The surface covered by this binder was a face of β-sheet on holo-ACP synthase from a Chloroflexota bacterium, where hydrophobic side chains lay among serines, threonine and a few charged groups. No binding was measured: every structure and outcome described here was computed.

Target sequence: MPQPSGWGAGNTRQTKSPVTQHMDRLEVRTGIDLVRLAEFQHSLQDGGEALLRRLFHPSEVQGASVERLAGIFAAKEAAYKALSLPKGDWHVIEIRYTPDGKPSLAFGPEYDASRVVSCDLSISHHGEYVVASVVALLRA

Starting design, a 64-residue minibinder: MPEVSREIQFAISKAALRRIARRNGLSPGEVRRLWREIARRFTESYPEVGRDPAFQALLARPTR

Modelled complex:
Amino acid sequence: MPQPSGWGAGNTRQTKSPVTQHMDRLEVRTGIDLVRLAEFQHSLQDGGEALLRRLFHPSEVQGASVERLAGIFAAKEAAYKALSLPKGDWHVIEIRYTPDGKPSLAFGPEYDASRVVSCDLSISHHGEYVVASVVALLRA
Amino acid sequence: MPEVSREIQFAISKAALRRIARRNGLSPGEVRRLWREIARRFTESYPEVGRDPAFQALLARPTR
Repeated sequence: MPQPSGWGAGNTRQTKSPVTQHMDRLEVRTGIDLVRLAEFQHSLQDGGEALLRRLFHPSEVQGASVERLAGIFAAKEAAYKALSLPKGDWHVIEIRYTPDGKPSLAFGPEYDASRVVSCDLSISHHGEYVVASVVALLRA
Repeated sequence: MPEVSREIQFAISKAALRRIARRNGLSPGEVRRLWREIARRFTESYPEVGRDPAFQALLARPTR
């Protein structure tokens, strides 16, 4: 889908007006999910390796604790809610971690992210639960 | 202290929005508008949150 890019990123005036760089209305989408660790762990035990492959990329599984996997699962559910991701496709999103442990969200090539201006997520472990929130800023 | 996922949900959603705001240079007014939109979507999913005094205080803040 080749497109001529007429939207140069501004070559000299970096002081974009915060309100109207593009004049279009910005929309926000959000999704939140809560995962109970004990129930998640039992589901993994019941589903075994086949479930791991269905829910996660190999990169997400390598070296991950059950708590981390629960956070990744919650983040994918939250992203599904926020972004109307393809139903049943757990691989359209990859959750990556920086060396300092911050999670980030990457989209696979089959998701059209052209309207996504910015997207971020938070994952918090609290007691027996993991909570994830995805917030996305979209161009209308 | 089991305040619950509700307070955590607010806190982590607000943190994500703040990071987006910094990354994109959003004005304080834009941030407040977007936060109110998040809050509205949240109360549509959990109507009891709309009666929470902490949530009502968030909605009463100036829009600037």

The binder laid two helices across the sheet. Each trial mutated the incumbent, the best design up to that point, and was compared with it.

Trial 1 made p.Ser13Gln in the first helix, and the variant was predicted to bind far tighter than the incumbent. Serine had hydrogen-bonded to target Ser133. Glutamine kept that bond and also lay against target Thr30, while binder Val4 gained contact with target Tyr129. The longer side chain probably bridged neighbouring strands better. Gln13 was carried forward.

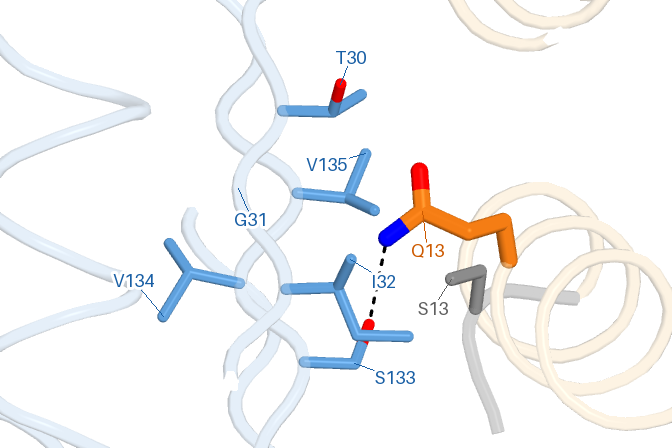
Close-up of p.Ser13Gln near target Thr30 and Ser133, with the old side chain gray, the new one orange and target residues blue. In every panel, a dashed line is a polar contact in that particular model; a bond that most other predictions lack is treated as absent in the text.

In trial 2, swapping in p.Ala16Asp left a much weaker predicted binder. Alanine, on the first helix, had fitted against target Asp120 and Val135. Aspartate found hydrogen bonds to target Ser122 and Ser133, but brought its negative charge close to Asp120. Repulsion and the cost of burying a carboxylate likely outweighed those bonds. Ala16 stayed.

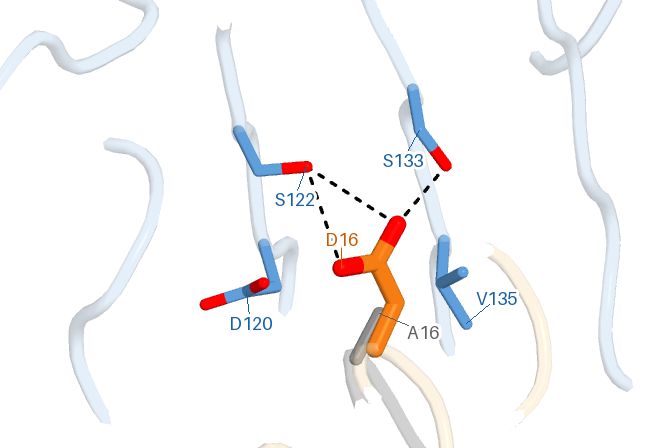
The p.Ala16Asp mutation with target Asp120, Ser122, Ser133 and Val135.

When trial 3 put p.Arg19Leu into the first helix, predicted affinity fell sharply. Arginine had formed a salt bridge with target Asp120, which leucine could not replace, and the variant could no longer be placed reliably on the target. That charge pair appeared to anchor the helix, and Arg19 was kept.

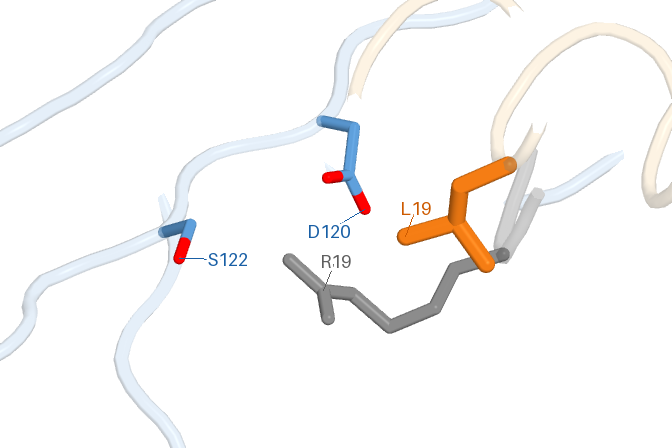
The p.Arg19Leu mutation with target Asp120 and Ser122.

Trial 4 tested p.Gln13Asn, and the variant was modelled as binding more weakly than the incumbent. Asparagine still touched target Thr30 but lost the hydrogen bond to Ser133. Since the original serine had made that bond and also fared worse than glutamine, the position seemed to need enough length to reach both strands. Gln13 remained.

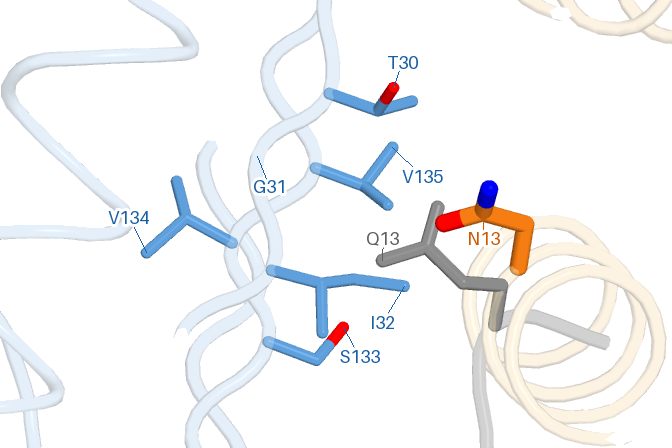
The p.Gln13Asn mutation with target Thr30, Ile32 and Ser133.

Trial 5 swapped in p.Met1Leu, p.Gln13Asn, p.Arg19Tyr and p.Glu37Ile, leaving a far weaker predicted binder with no dependable placement. Met1 had only grazed target Tyr129, and Glu37 had rested on target Val28. The set repeated the unfavorable shortening at position 13 and again removed the salt bridge to target Asp120. Both were plausible causes, though the blame could not be divided. The set was discarded.

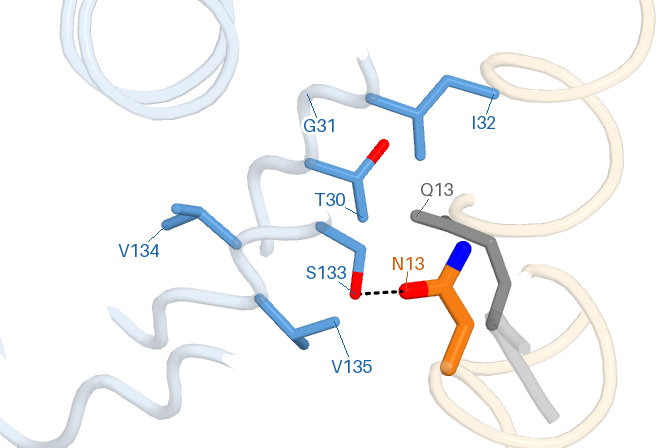
The p.Gln13Asn mutation of trial 5 with target Thr30, Ser133 and Val135.

With p.Ser45Arg in trial 6, predicted affinity held about level. At this position, late in the second helix, neither serine nor arginine made lasting contact with the target, so the added charge apparently had little to act on. The incumbent stood.

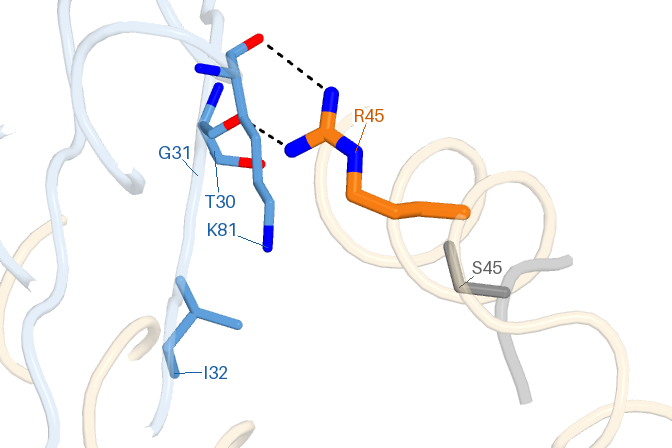
The p.Ser45Arg mutation with target Thr30, Ile32 and Lys81.

Trial 7 paired p.Gln9Asn with p.Ile38Val, and the variant was predicted to bind far more weakly. Both shorter side chains kept their partners: target Ile32 for position 9 on the first helix, and target Val28 and Thr30 for position 38 on the second. However, binder Val4 lost its hold on target His126, Tyr129 and Val131, and binder Glu37 approached the like-charged target Glu27. A shift of the whole binder may have been responsible. The pair was dropped.

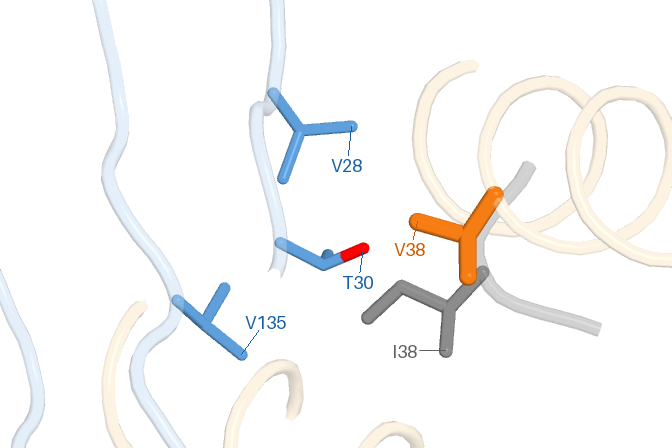
The p.Ile38Val mutation with target Val28, Thr30 and Val135.

In trial 8, introducing p.Ile8Ala, p.Gln13Ser, p.Glu30Phe and p.Arg33Asp gave a much weaker predicted binder whose position on the target was uncertain. Ile8 had leaned on target His126, Glu30 had brushed target Leu26, and Arg33 had hydrogen-bonded to that leucine's backbone. Trimming Ile8 and undoing the gain at position 13 probably loosened the first helix, but the individual effects were not separable. None was retained.

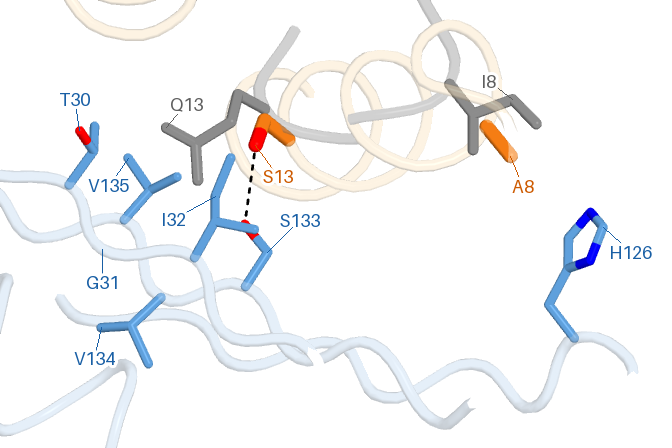
The p.Gln13Ser and p.Ile8Ala mutations with target Thr30, His126 and Ser133.

When trial 9 put p.Ile38Val and p.Arg41Gln into the second helix, predicted affinity rose. Valine preserved the packing on target Val28 and Thr30. Arg41 had sat near another positive charge, target Arg29, whereas glutamine hydrogen-bonded to the backbone of target Val28 and Thr30 and to the Thr30 side chain. An amide suits exposed strand backbone because it can both donate and accept hydrogen bonds. This offered a likely explanation, although neither mutation was tested alone. Both entered the incumbent.

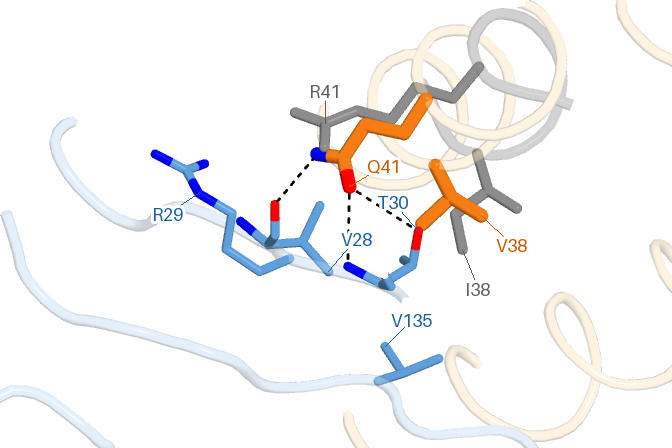
The p.Arg41Gln and p.Ile38Val mutations with target Val28, Arg29 and Thr30.

Trial 10 combined p.Glu3Pro, p.Lys14Leu, p.Ala16Gly and p.Tyr46Phe, and the variant was computed to bind tighter than the incumbent. In the N-terminal loop, Glu3 had hydrogen-bonded to the backbone of target Glu128 while sitting near its negative charge; proline instead rested against target Tyr129. Position 14 had no persistent contact before or after, Gly16 only skimmed target Asp120 and Val135, and Phe46 covered target Ile32 as tyrosine had.

Binder Ile20 also gained contact with target Ser118 and Cys119. Relief of repulsion and a closer seating of the first helix may both have helped, but the credit belonged to the group, which was carried forward whole.

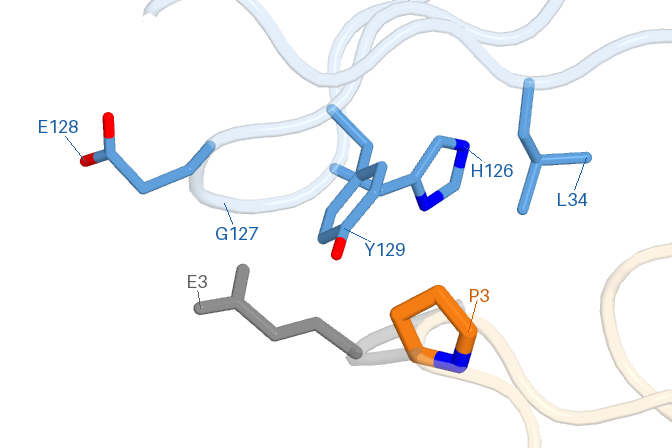
The p.Glu3Pro mutation with target His126, Glu128 and Tyr129.

Swapping in p.Val38Gln for trial 11 left a weaker predicted binder. Valine had packed against target Val28 and Thr30, but glutamine reached only Thr30. As isoleucine had also covered both, this spot seemed to prefer a branched hydrocarbon to a polar amide. Val38 stayed.

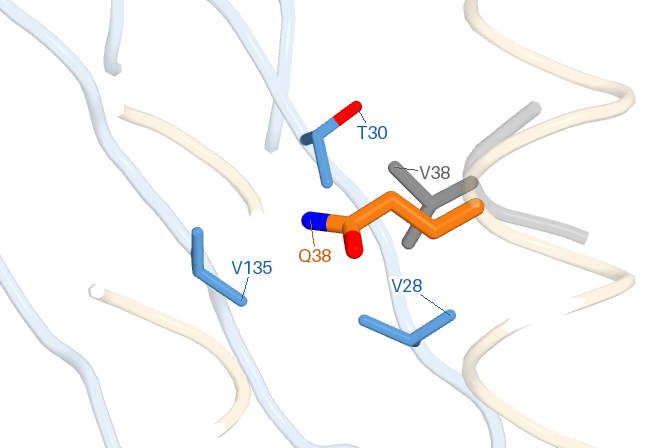
The p.Val38Gln mutation with target Val28, Thr30 and Val135.

When trial 12 introduced p.Arg23Gln and p.Leu34Met, predicted affinity was about unchanged. Arg23, on the first helix, had hydrogen-bonded to target Ser118 and paired with Asp120; glutamine hardly reached Ser118. On the second helix, methionine extended leucine's contact with target Val28 to target Leu26 and Leu137. A polar loss and a hydrophobic gain may have cancelled, or both may have been minor. Neither was adopted.

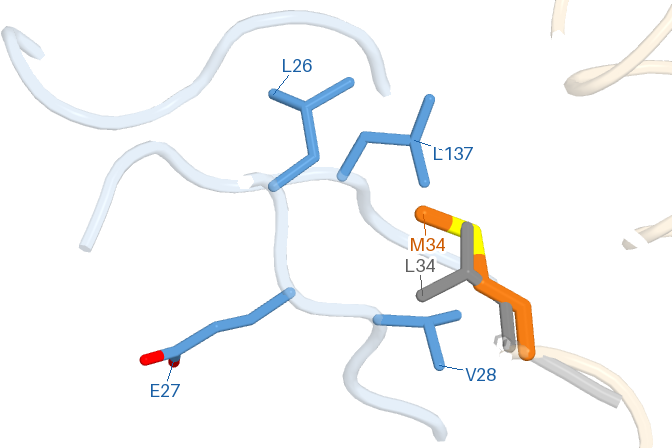
The p.Leu34Met mutation with target Leu26, Val28 and Leu137.

Trial 13 made p.Arg33Lys in the second helix, and variant and incumbent were predicted to bind about equally. Arginine's hydrogen bond to the backbone of target Leu26 disappeared, and lysine found no regular partner. That bond evidently added little, perhaps because water competed for it. The incumbent was unchanged.

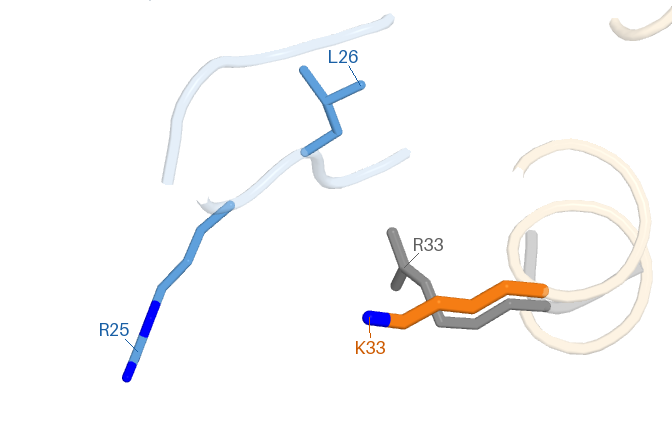
The p.Arg33Lys mutation with target Arg25 and Leu26.

In trial 14, swapping in p.Val4Ile and p.Ser45Arg left an equally good binder, as modelled. Like valine, isoleucine touched target Leu34 and His126, but it exchanged target Tyr129 for Val131. Arg45 now hydrogen-bonded to the backbone of target Thr30, with no evident benefit to the pair. The N-terminal site appeared to accept either branched residue, and the mutations were set aside.

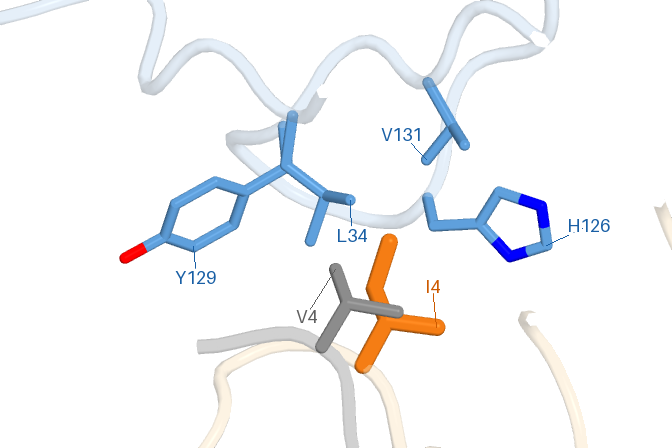
The p.Val4Ile mutation with target Leu34, His126, Tyr129 and Val131.

With p.Ile12Met and p.Ser45Arg in trial 15, predicted affinity again held. Isoleucine, on the first helix, had contacted target His126 and Val131. Methionine kept Val131 and gave up His126 for target Ser122, Ser124 and Ser133, while Arg45 lay against the like-charged target Lys81. The contacts were redistributed without a net gain, and the incumbent remained.

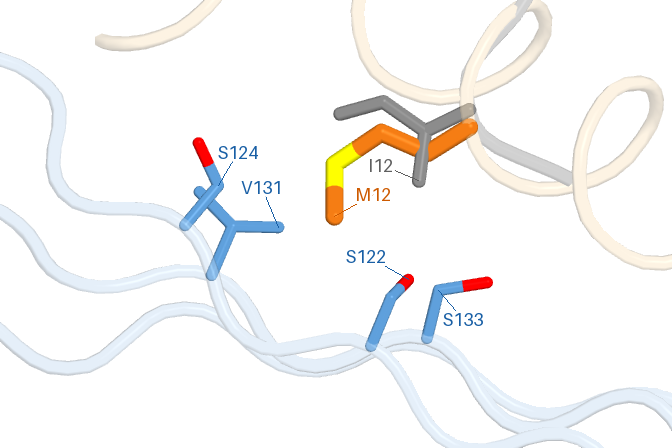
The p.Ile12Met mutation with target Ser122, Ser124, Val131 and Ser133, the old binder laid onto the new pose.

Trial 16 joined p.Ser27Pro to p.Glu37Gln, and the variant was expected to bind about as well as the incumbent. Between the helices, proline touched target Met23 where serine had lacked a stable partner. Gln37 kept glutamate's packing on target Val28, added Glu27, and hydrogen-bonded to the Val28 backbone. These extra contacts brought no clear advantage and were not carried forward.

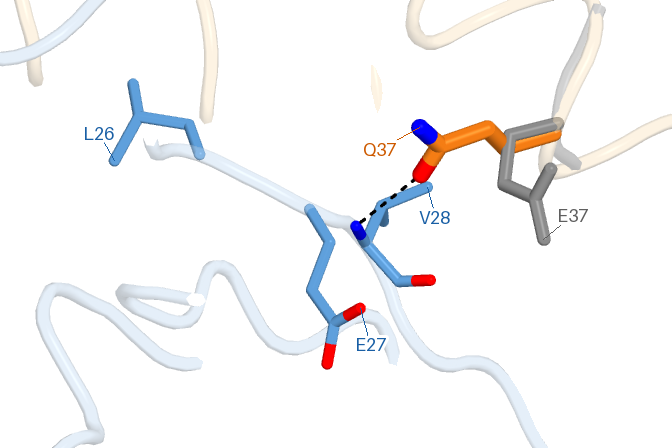
The p.Glu37Gln mutation of trial 16 with target Leu26, Glu27 and Val28.

Swapping in p.Glu37Gln alone, in trial 17, also left predicted binding about the same. Glutamine again lay on target Val28 and bonded to its backbone. A new hydrogen bond often merely replaces one to water, which may explain the indifference. Glu37 stayed.

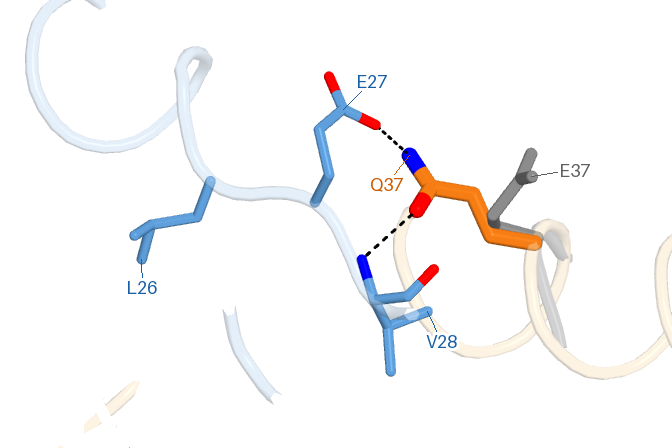
The p.Glu37Gln mutation of trial 17 with target Leu26, Glu27 and Val28.

When trial 18 put p.Ile12Leu, p.Arg23Val, p.Leu34Ile and p.Tyr46Phe's successor p.Phe46His into the binder, predicted affinity fell. Leu12 kept target Val131 but lost His126, Val23 gave up the bonds to target Ser118 and Asp120, and His46 left target Ile32. Ile34 still touched target Val28. Similar losses at positions 12 and 23 had been tolerated alongside new packing, so their accumulation here, with the lost contact on Ile32, was a plausible cause. The set was rejected.

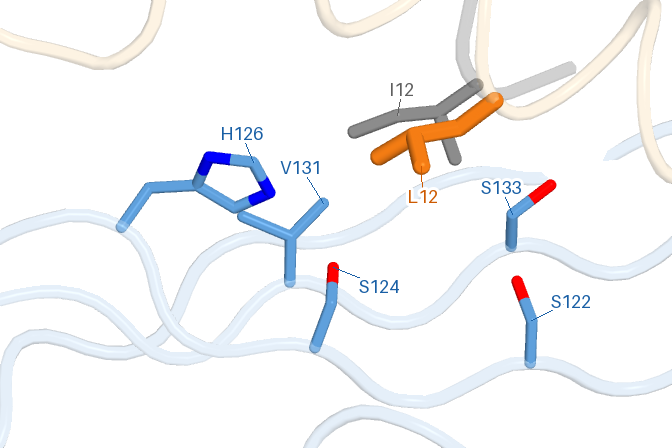
The p.Ile12Leu mutation with target Ser122, His126, Val131 and Ser133.

The best design overall was the incumbent from trial 10, predicted to bind far better than the start, with a confidently modelled interface. It carried p.Glu3Pro, p.Ser13Gln, p.Lys14Leu, p.Ala16Gly, p.Ile38Val, p.Arg41Gln and p.Tyr46Phe.

Final sequence: MPPVSREIQFAIQLAGLRRIARRNGLSPGEVRRLWREVARQFTESFPEVGRDPAFQALLARPTR

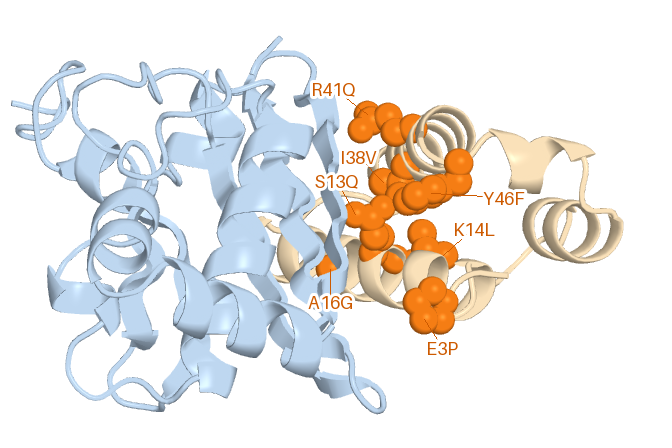
The whole final complex, with the target pale blue, the binder pale orange and side chains that differ from the start as orange spheres.

On the first helix, the predictions favored arginine at position 19 opposite target Asp120, a small uncharged residue at 16, and glutamine at 13, which in the final model reached target Ile32 and the Gly31 backbone. On the second, they favored a branched hydrophobic residue at 38 over target Val28 and Thr30, with a neutral amide at 41 beside it. Nonpolar packing completed the modelled interface: binder positions 3, 4 and 12 around target His126, Tyr129 and Val131, Ile20 on target Val135 and Leu137, and an aromatic ring at 46 on target Ile32.

The predictions argued against placing a negative charge beside target Asp120, removing Arg19, shortening Gln13 or making position 38 polar, and the improved sets also suggested avoiding like charges near target Arg29 and Glu128. The substitutions tried alone at binder positions 33, 37 and 45 made little predicted difference.